Researcher: A phenylalanine on one of the target's helices stands out in a site crowded with acidic residues. The target is a DUF1415 domain-containing protein from Leptospira, possibly just one domain of it.

Its sequence: MDKNLEKQQKDLETADEILFKTKEWIRKAVIGLNLCPFAKPSFQSNTIRYTISHSQNNKELLADLKSELKTIVSSDPHVIETTLLIHPYVLDDFLDQNDFLDETDRLLRQLDLEGTIQIANFHPQFQFADKQVDDITNFVGKSPYPILHLLREDSISRIVDTHPNIDSIFENNRKTMKTLGHEGWHQLK

The starting 66-residue minibinder: MKRRRREGRKRVRNLYRLFRRAIYGPGEDNKEELLEELKKEIKKLSRRERIFLMLMYPDLYYFFFR

Co-folded model of the target and the binder:
Amino acid sequence: MDKNLEKQQKDLETADEILFKTKEWIRKAVIGLNLCPFAKPSFQSNTIRYTISHSQNNKELLADLKSELKTIVSSDPHVIETTLLIHPYVLDDFLDQNDFLDETDRLLRQLDLEGTIQIANFHPQFQFADKQVDDITNFVGKSPYPILHLLREDSISRIVDTHPNIDSIFENNRKTMKTLGHEGWHQLK
Amino acid sequence: MKRRRREGRKRVRNLYRLFRRAIYGPGEDNKEELLEELKKEIKKLSRRERIFLMLMYPDLYYFFFR
Repeated sequence: MDKNLEKQQKDLETADEILFKTKEWIRKAVIGLNLCPFAKPSFQSNTIRYTISHSQNNKELLADLKSELKTIVSSDPHVIETTLLIHPYVLDDFLDQNDFLDETDRLLRQLDLEGTIQIANFHPQFQFADKQVDDITNFVGKSPYPILHLLREDSISRIVDTHPNIDSIFENNRKTMKTLGHEGWHQLK
Repeated sequence: MKRRRREGRKRVRNLYRLFRRAIYGPGEDNKEELLEELKKEIKKLSRRERIFLMLMYPDLYYFFFR
């Protein structure tokens, strides 16, 4: 049995498994640890669009991203507030996903969506630039799969304007992760 | 107001691109020089721009605002 066949078998996780793990990560980590002020309202009102890209190269992923950008722009925020584009089969390396952000910026300009949509990323291998691989603060950005997060500028503005402690989110997240520790993080999984 | 918000967020996005090149990129010959220039530009950001940077690019924020 060659290594390519083993990789194919590993890559055959069902869409249901991918969605379950992603929703559990959001519920347990993102919301449960209060890491992102955007997450809880959208999760509770079922306005997060989860979509799985089956793309295996950057060109196909960019096409899927373009389609999802058009979808969110044409949708009512009360139906689709934000989109998680999960891409399990391409950009397995965090630095490659990070380089891909240049392509996402070009696509936003091409579609005249600068200032309308922002794109953030999550990745299983997320690591802060000056931190050791095992630093607990890295888990702020670690997702079960690589994800491109499509956020509406209007949604960001509302949270910035209405969140009572927006200035302290970073420090609170750092304290939360240090208090949780590596054992606490593993038990959330 | 939307135009100014759009331009400020484009500025933050450009700073993150430069940060990614300085920290995650293969070339390091002028890394310290790039980081000092980034530090100067980040100090010029408004409060709203810094909050936006914190929310979207926590790796950049953590690096400079610890």

How do they meet?

Modeller: That phenylalanine, F170, lies against the binder's helices 3 and 4, while binder helix 1 offers arginines to target acids such as D102, E114 and E153. All structures and outcomes here are computed predictions, untested by experiment.

Researcher: What does R47→M do in binder helix 3?

Modeller: Predicted binding is unchanged. The arginine's salt bridge with target D167 gives way to methionine packing against I166, perhaps an even trade. The starting design remains the parent.

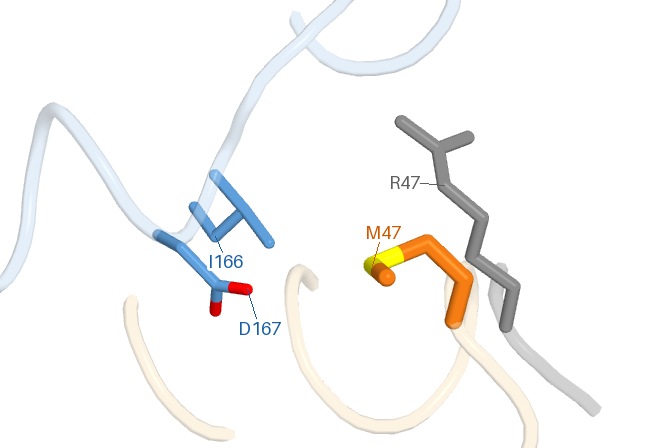
R47→M near target I166 and D167, with the old side chain gray, the new one orange and target residues blue. Here and below, any dashes link polar atoms that lie close in one sampled model; the discussion ignores those that don't recur across predictions.

Researcher: And I51→D, a turn along that helix?

Modeller: The modelled interface improves greatly, and this variant becomes the parent. Aspartate keeps isoleucine's contacts with target V160 and I166 but puts a negative charge near D167, so local chemistry doesn't explain the gain. Changes elsewhere may contribute: binder R5 now forms a salt bridge with target D161, and binder R17 with D105 and E114.

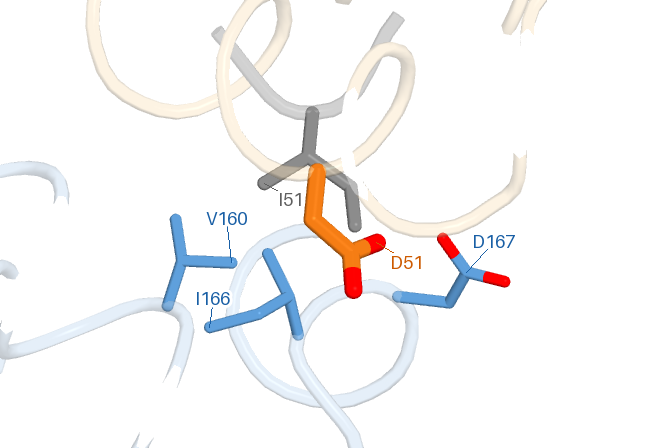
I51→D with target V160, I166 and D167.

Researcher: With D51 in place, what about R13→P in helix 1?

Modeller: This variant is predicted to bind far worse. Arginine lies against target E114 and pairs with E153, whereas proline makes no lasting contact and the binder shifts position. Proline also lacks the backbone NH for helical hydrogen bonding, which may compound the loss.

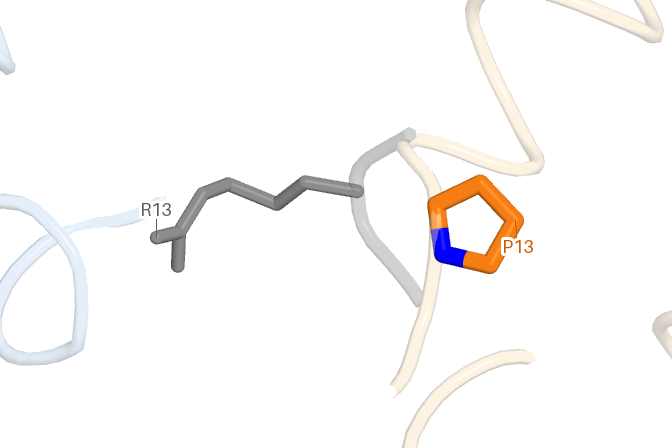
R13→P, with the old binder superimposed on the new pose.

Researcher: What happens with R47→E?

Modeller: Predicted binding is sharply reduced. In this parent, arginine only grazes target P164, and glutamate finds no stable partner. With so little contact to lose, I suspect an acid is unwelcome near target D167 and the binder's own D51.

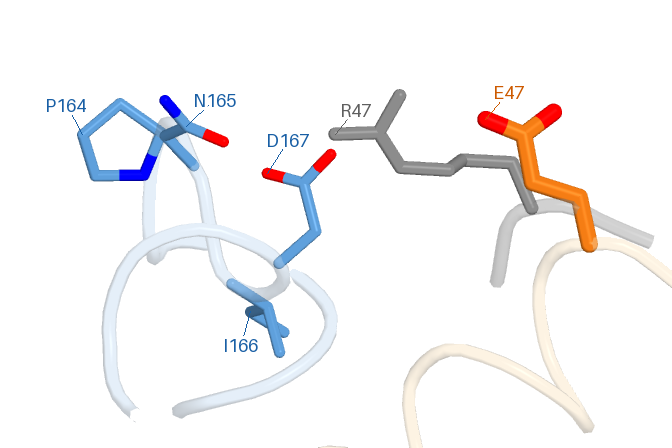
R47→E with target P164, N165, I166 and D167.

Researcher: How does F63→W fare in helix 4?

Modeller: The modelled interface deteriorates badly. Both rings rest against target A129 and D130, so local contacts don't explain it. The bulkier indole may nudge the binder, since distant contacts disappear, including binder R13's with target E114.

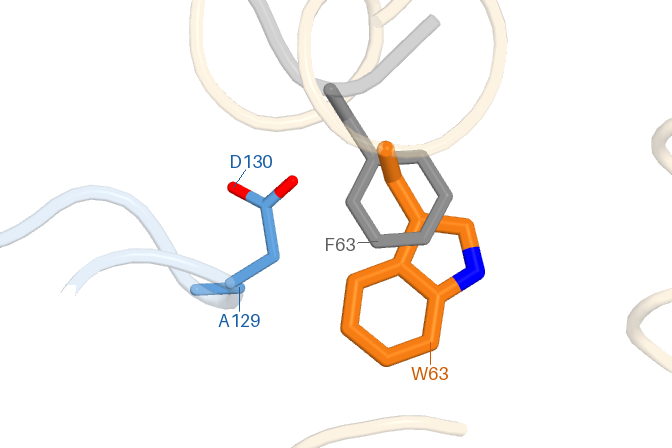
F63→W beside target A129 and D130.

Researcher: And R66→N, at the binder's C-terminus?

Modeller: It makes no real difference to predicted binding. Arginine pairs with target D130 but sits near the positive K131. Asparagine hydrogen-bonds to K131, and a backbone hydrogen bond forms with R174. These gains plausibly offset the lost salt bridge, and the parent stays.

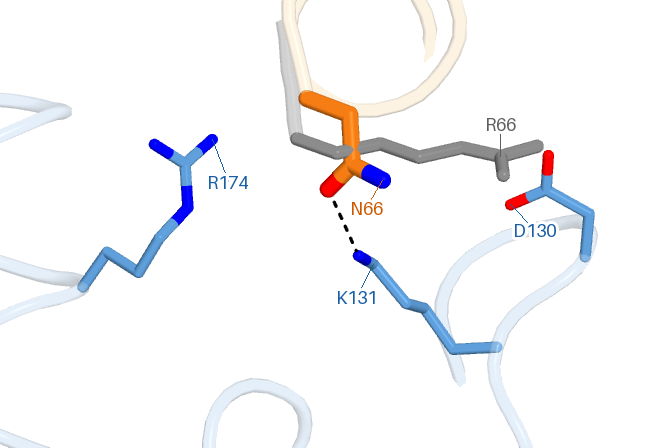
R66→N with target D130, K131 and R174.

Researcher: What about L55→I in helix 3?

Modeller: The modelled interface is about as good as the parent's, so the mutation isn't kept. Leucine nestles against target I156, I159 and I166, and isoleucine holds these while adding F38. This hydrophobic patch seems to accept either shape.

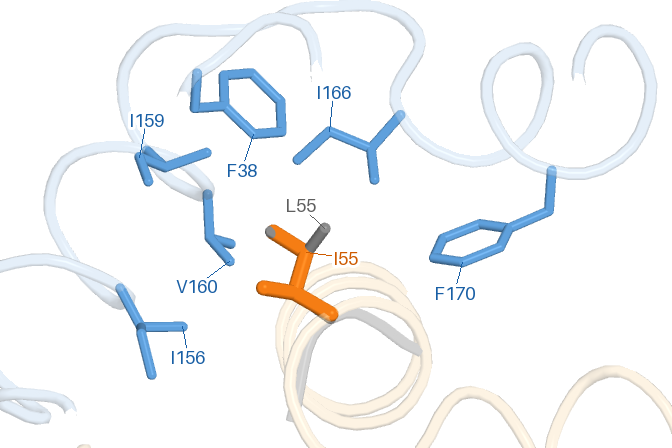
L55→I among target F38, I156, I159, V160, I166 and F170.

Researcher: What does R13→Q do?

Modeller: Predicted binding is greatly reduced. Glutamine touches and hydrogen-bonds to target Q118, replacing arginine's contact with E114 and salt bridge with E153. Since glutamine suits a helix, this result and the proline's together suggest that the long, positive side chain itself matters.

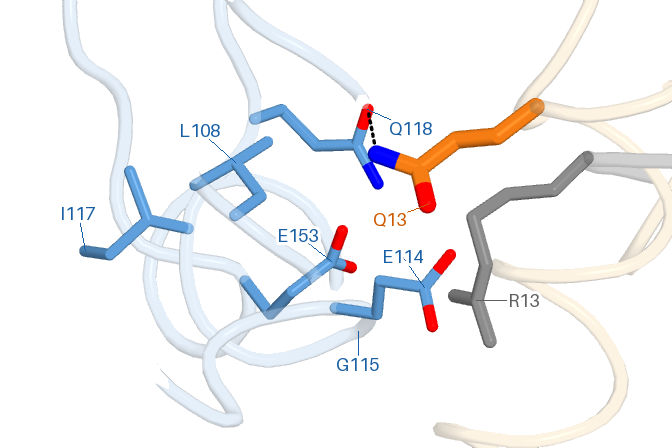
R13→Q with target L108, E114, G115, I117, Q118 and E153.

Researcher: How about R48→I in helix 3?

Modeller: The variant is predicted to bind much worse. Arginine's salt bridge with target D161 goes, and isoleucine merely brushes V160. It is probably too short to pack well here, and its side chain has no polar group to offer D161.

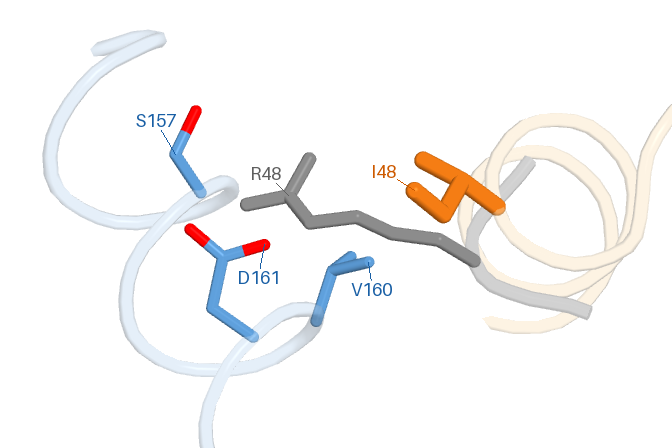
R48→I with target S157, V160 and D161.

Researcher: And R9→Y in helix 1?

Modeller: The modelled interface deteriorates. Tyrosine still leans on target E153, but arginine's salt bridge to that residue and hydrogen bond to S157 are lost. Packing alone apparently cannot replace them.

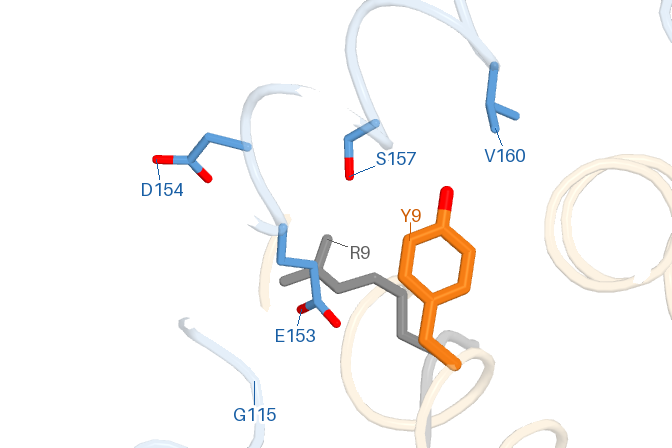
R9→Y with target G115, E153, D154, S157 and V160.

Researcher: What comes of F65→L, in the binder's tail?

Modeller: Predicted binding is essentially unchanged. Phenylalanine only skims target R174, and leucine makes no consistent contact, so there seems little at stake. The parent is retained.

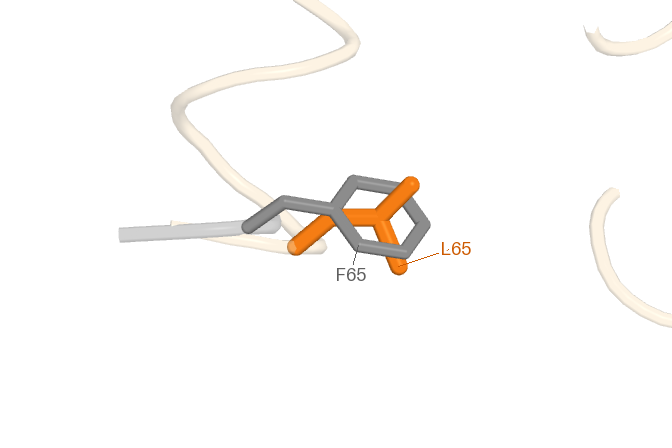
F65→L in the binder.

Researcher: What about R17→P in helix 1?

Modeller: The modelled interface deteriorates severely. Arginine forms salt bridges with target D105 and E114, despite the nearby positive R109, while proline hardly reaches D105. Lost charge pairing and a strained helix could both contribute.

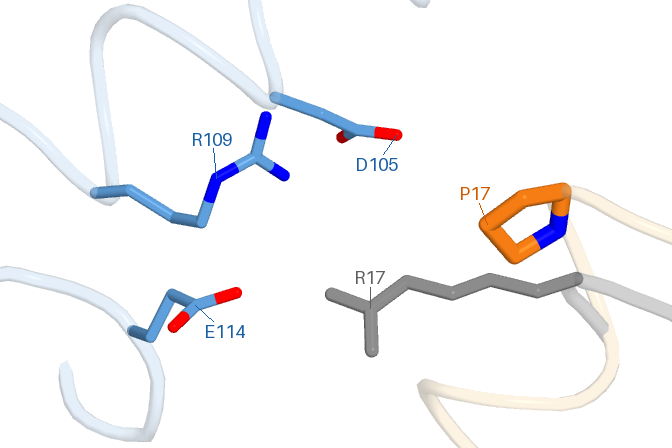
R17→P with target D105, R109 and E114.

Researcher: And P58→L in helix 4?

Modeller: It is predicted to bind about as well as the parent, which stays. Proline sits against target F170, and leucine touches both F170 and F128. Either nonpolar side chain appears to suit these rings, and the added contact brings no evident benefit.

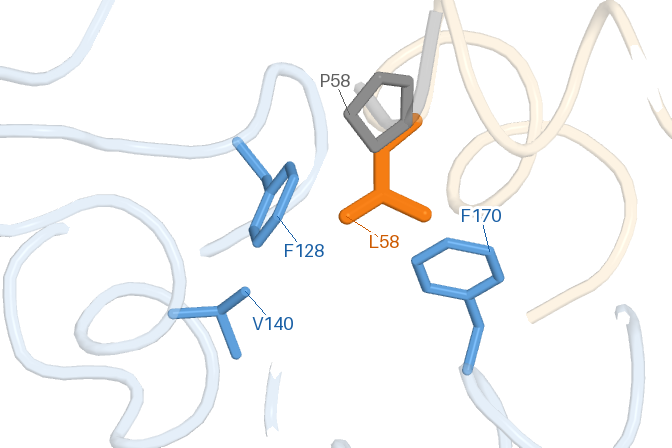
P58→L with target F128, V140 and F170.

Researcher: How does R47→K compare?

Modeller: Predicted binding holds level, and the parent is unchanged. A glancing contact with target P164 becomes an equally faint one with D167. With lysine tolerated here and methionine in the starting design, glutamate's cost looks like a matter of negative charge.

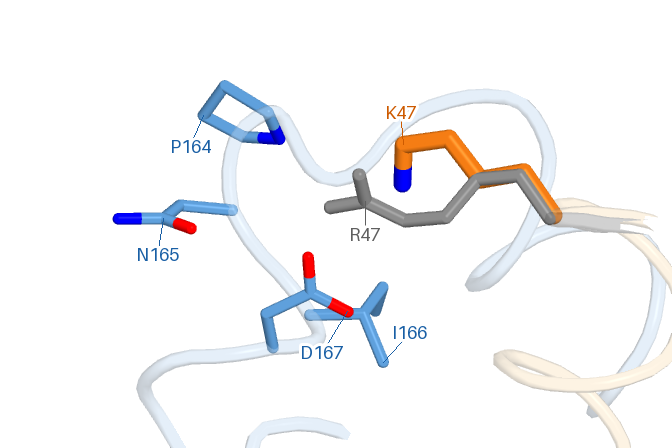
R47→K with target P164, N165, I166 and D167.

Researcher: What does R5→Y do, early in helix 1?

Modeller: Predicted binding is reduced. The salt bridge with target D161 disappears, and tyrosine settles against nothing on the target. Binder R13 and R17 also lose contacts with target E114, so R5 may help position the helix.

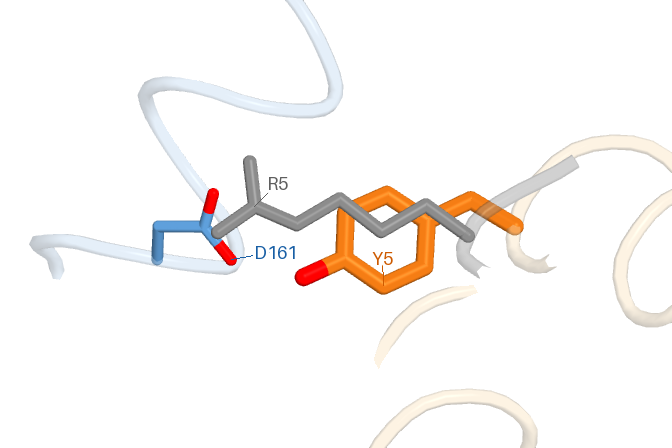
R5→Y with target D161.

Researcher: And R17→E?

Modeller: This variant is predicted to bind far worse. Glutamate gains a salt bridge with target R109, but gives up arginine's with D105 and E114 and places its own negative charge beside D105. Taken with the proline result, this suggests that the acids dominate here and favor a positive partner.

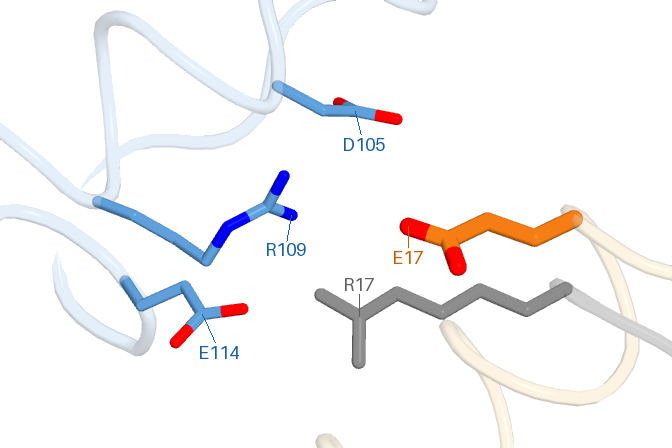
R17→E with target D105, R109 and E114.

Researcher: What about R48→W?

Modeller: The modelled interface improves, and this variant becomes the parent. The salt bridge with target D161 becomes a hydrogen bond, while the indole lies across S157 and V160. Tryptophan offers both a broad surface and a hydrogen-bond donor, which may explain why it helps where isoleucine does not.

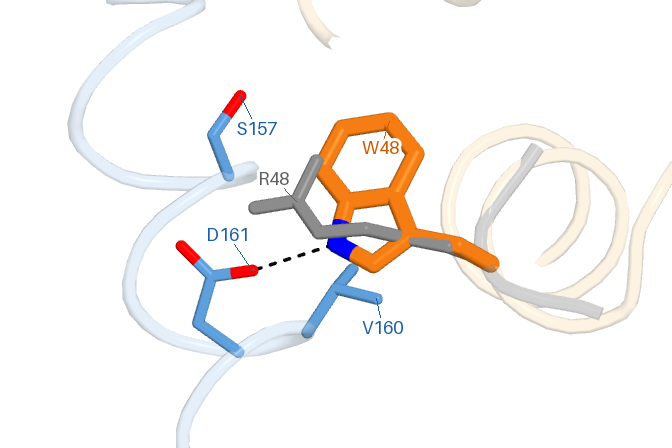
R48→W with target S157, V160 and D161.

Researcher: Which design is best overall?

Modeller: The one carrying I51→D/R48→W. It is predicted to bind far better than the start, and its interface is modelled with confidence.

Its sequence: MKRRRREGRKRVRNLYRLFRRAIYGPGEDNKEELLEELKKEIKKLSRWERDFLMLMYPDLYYFFFR

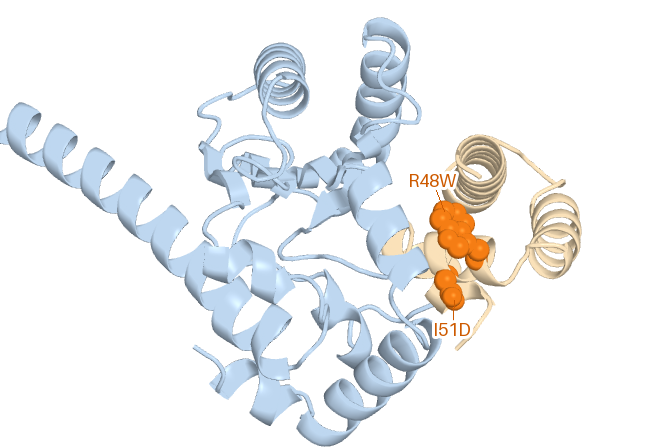
The final complex, with the target pale blue, the binder pale orange and the side chains that differ from the start as orange spheres.

Researcher: So what does this target want from a binder?

Modeller: The predictions favor a positive helix along its acidic residues: binder R5 facing target D161, R9 and R13 facing E153, and R17 facing D105 and E114. Every replacement tried at those positions reduces predicted binding. Binder R20 also pairs with target D102, though it is never varied.

Alongside, they favor nonpolar cover, with leucine or isoleucine at binder position 55 against target I156, I159 and I166, and proline or leucine at 58 against F170. Binder F52, M54, M56, Y61 and Y62 extend that cover, but their individual worth is untested. Position 48 does best with tryptophan, which both packs and reaches target D161. Aspartate at 51 is strongly favored over isoleucine, for reasons that remain unclear.

Binder positions 65 and 66 tolerate the changes tried, and 47 accepts lysine or, in the starting design, methionine. The predictions argue against proline in place of the helix 1 arginines, glutamate at 17 or 47, isoleucine at 48 and tryptophan at 63.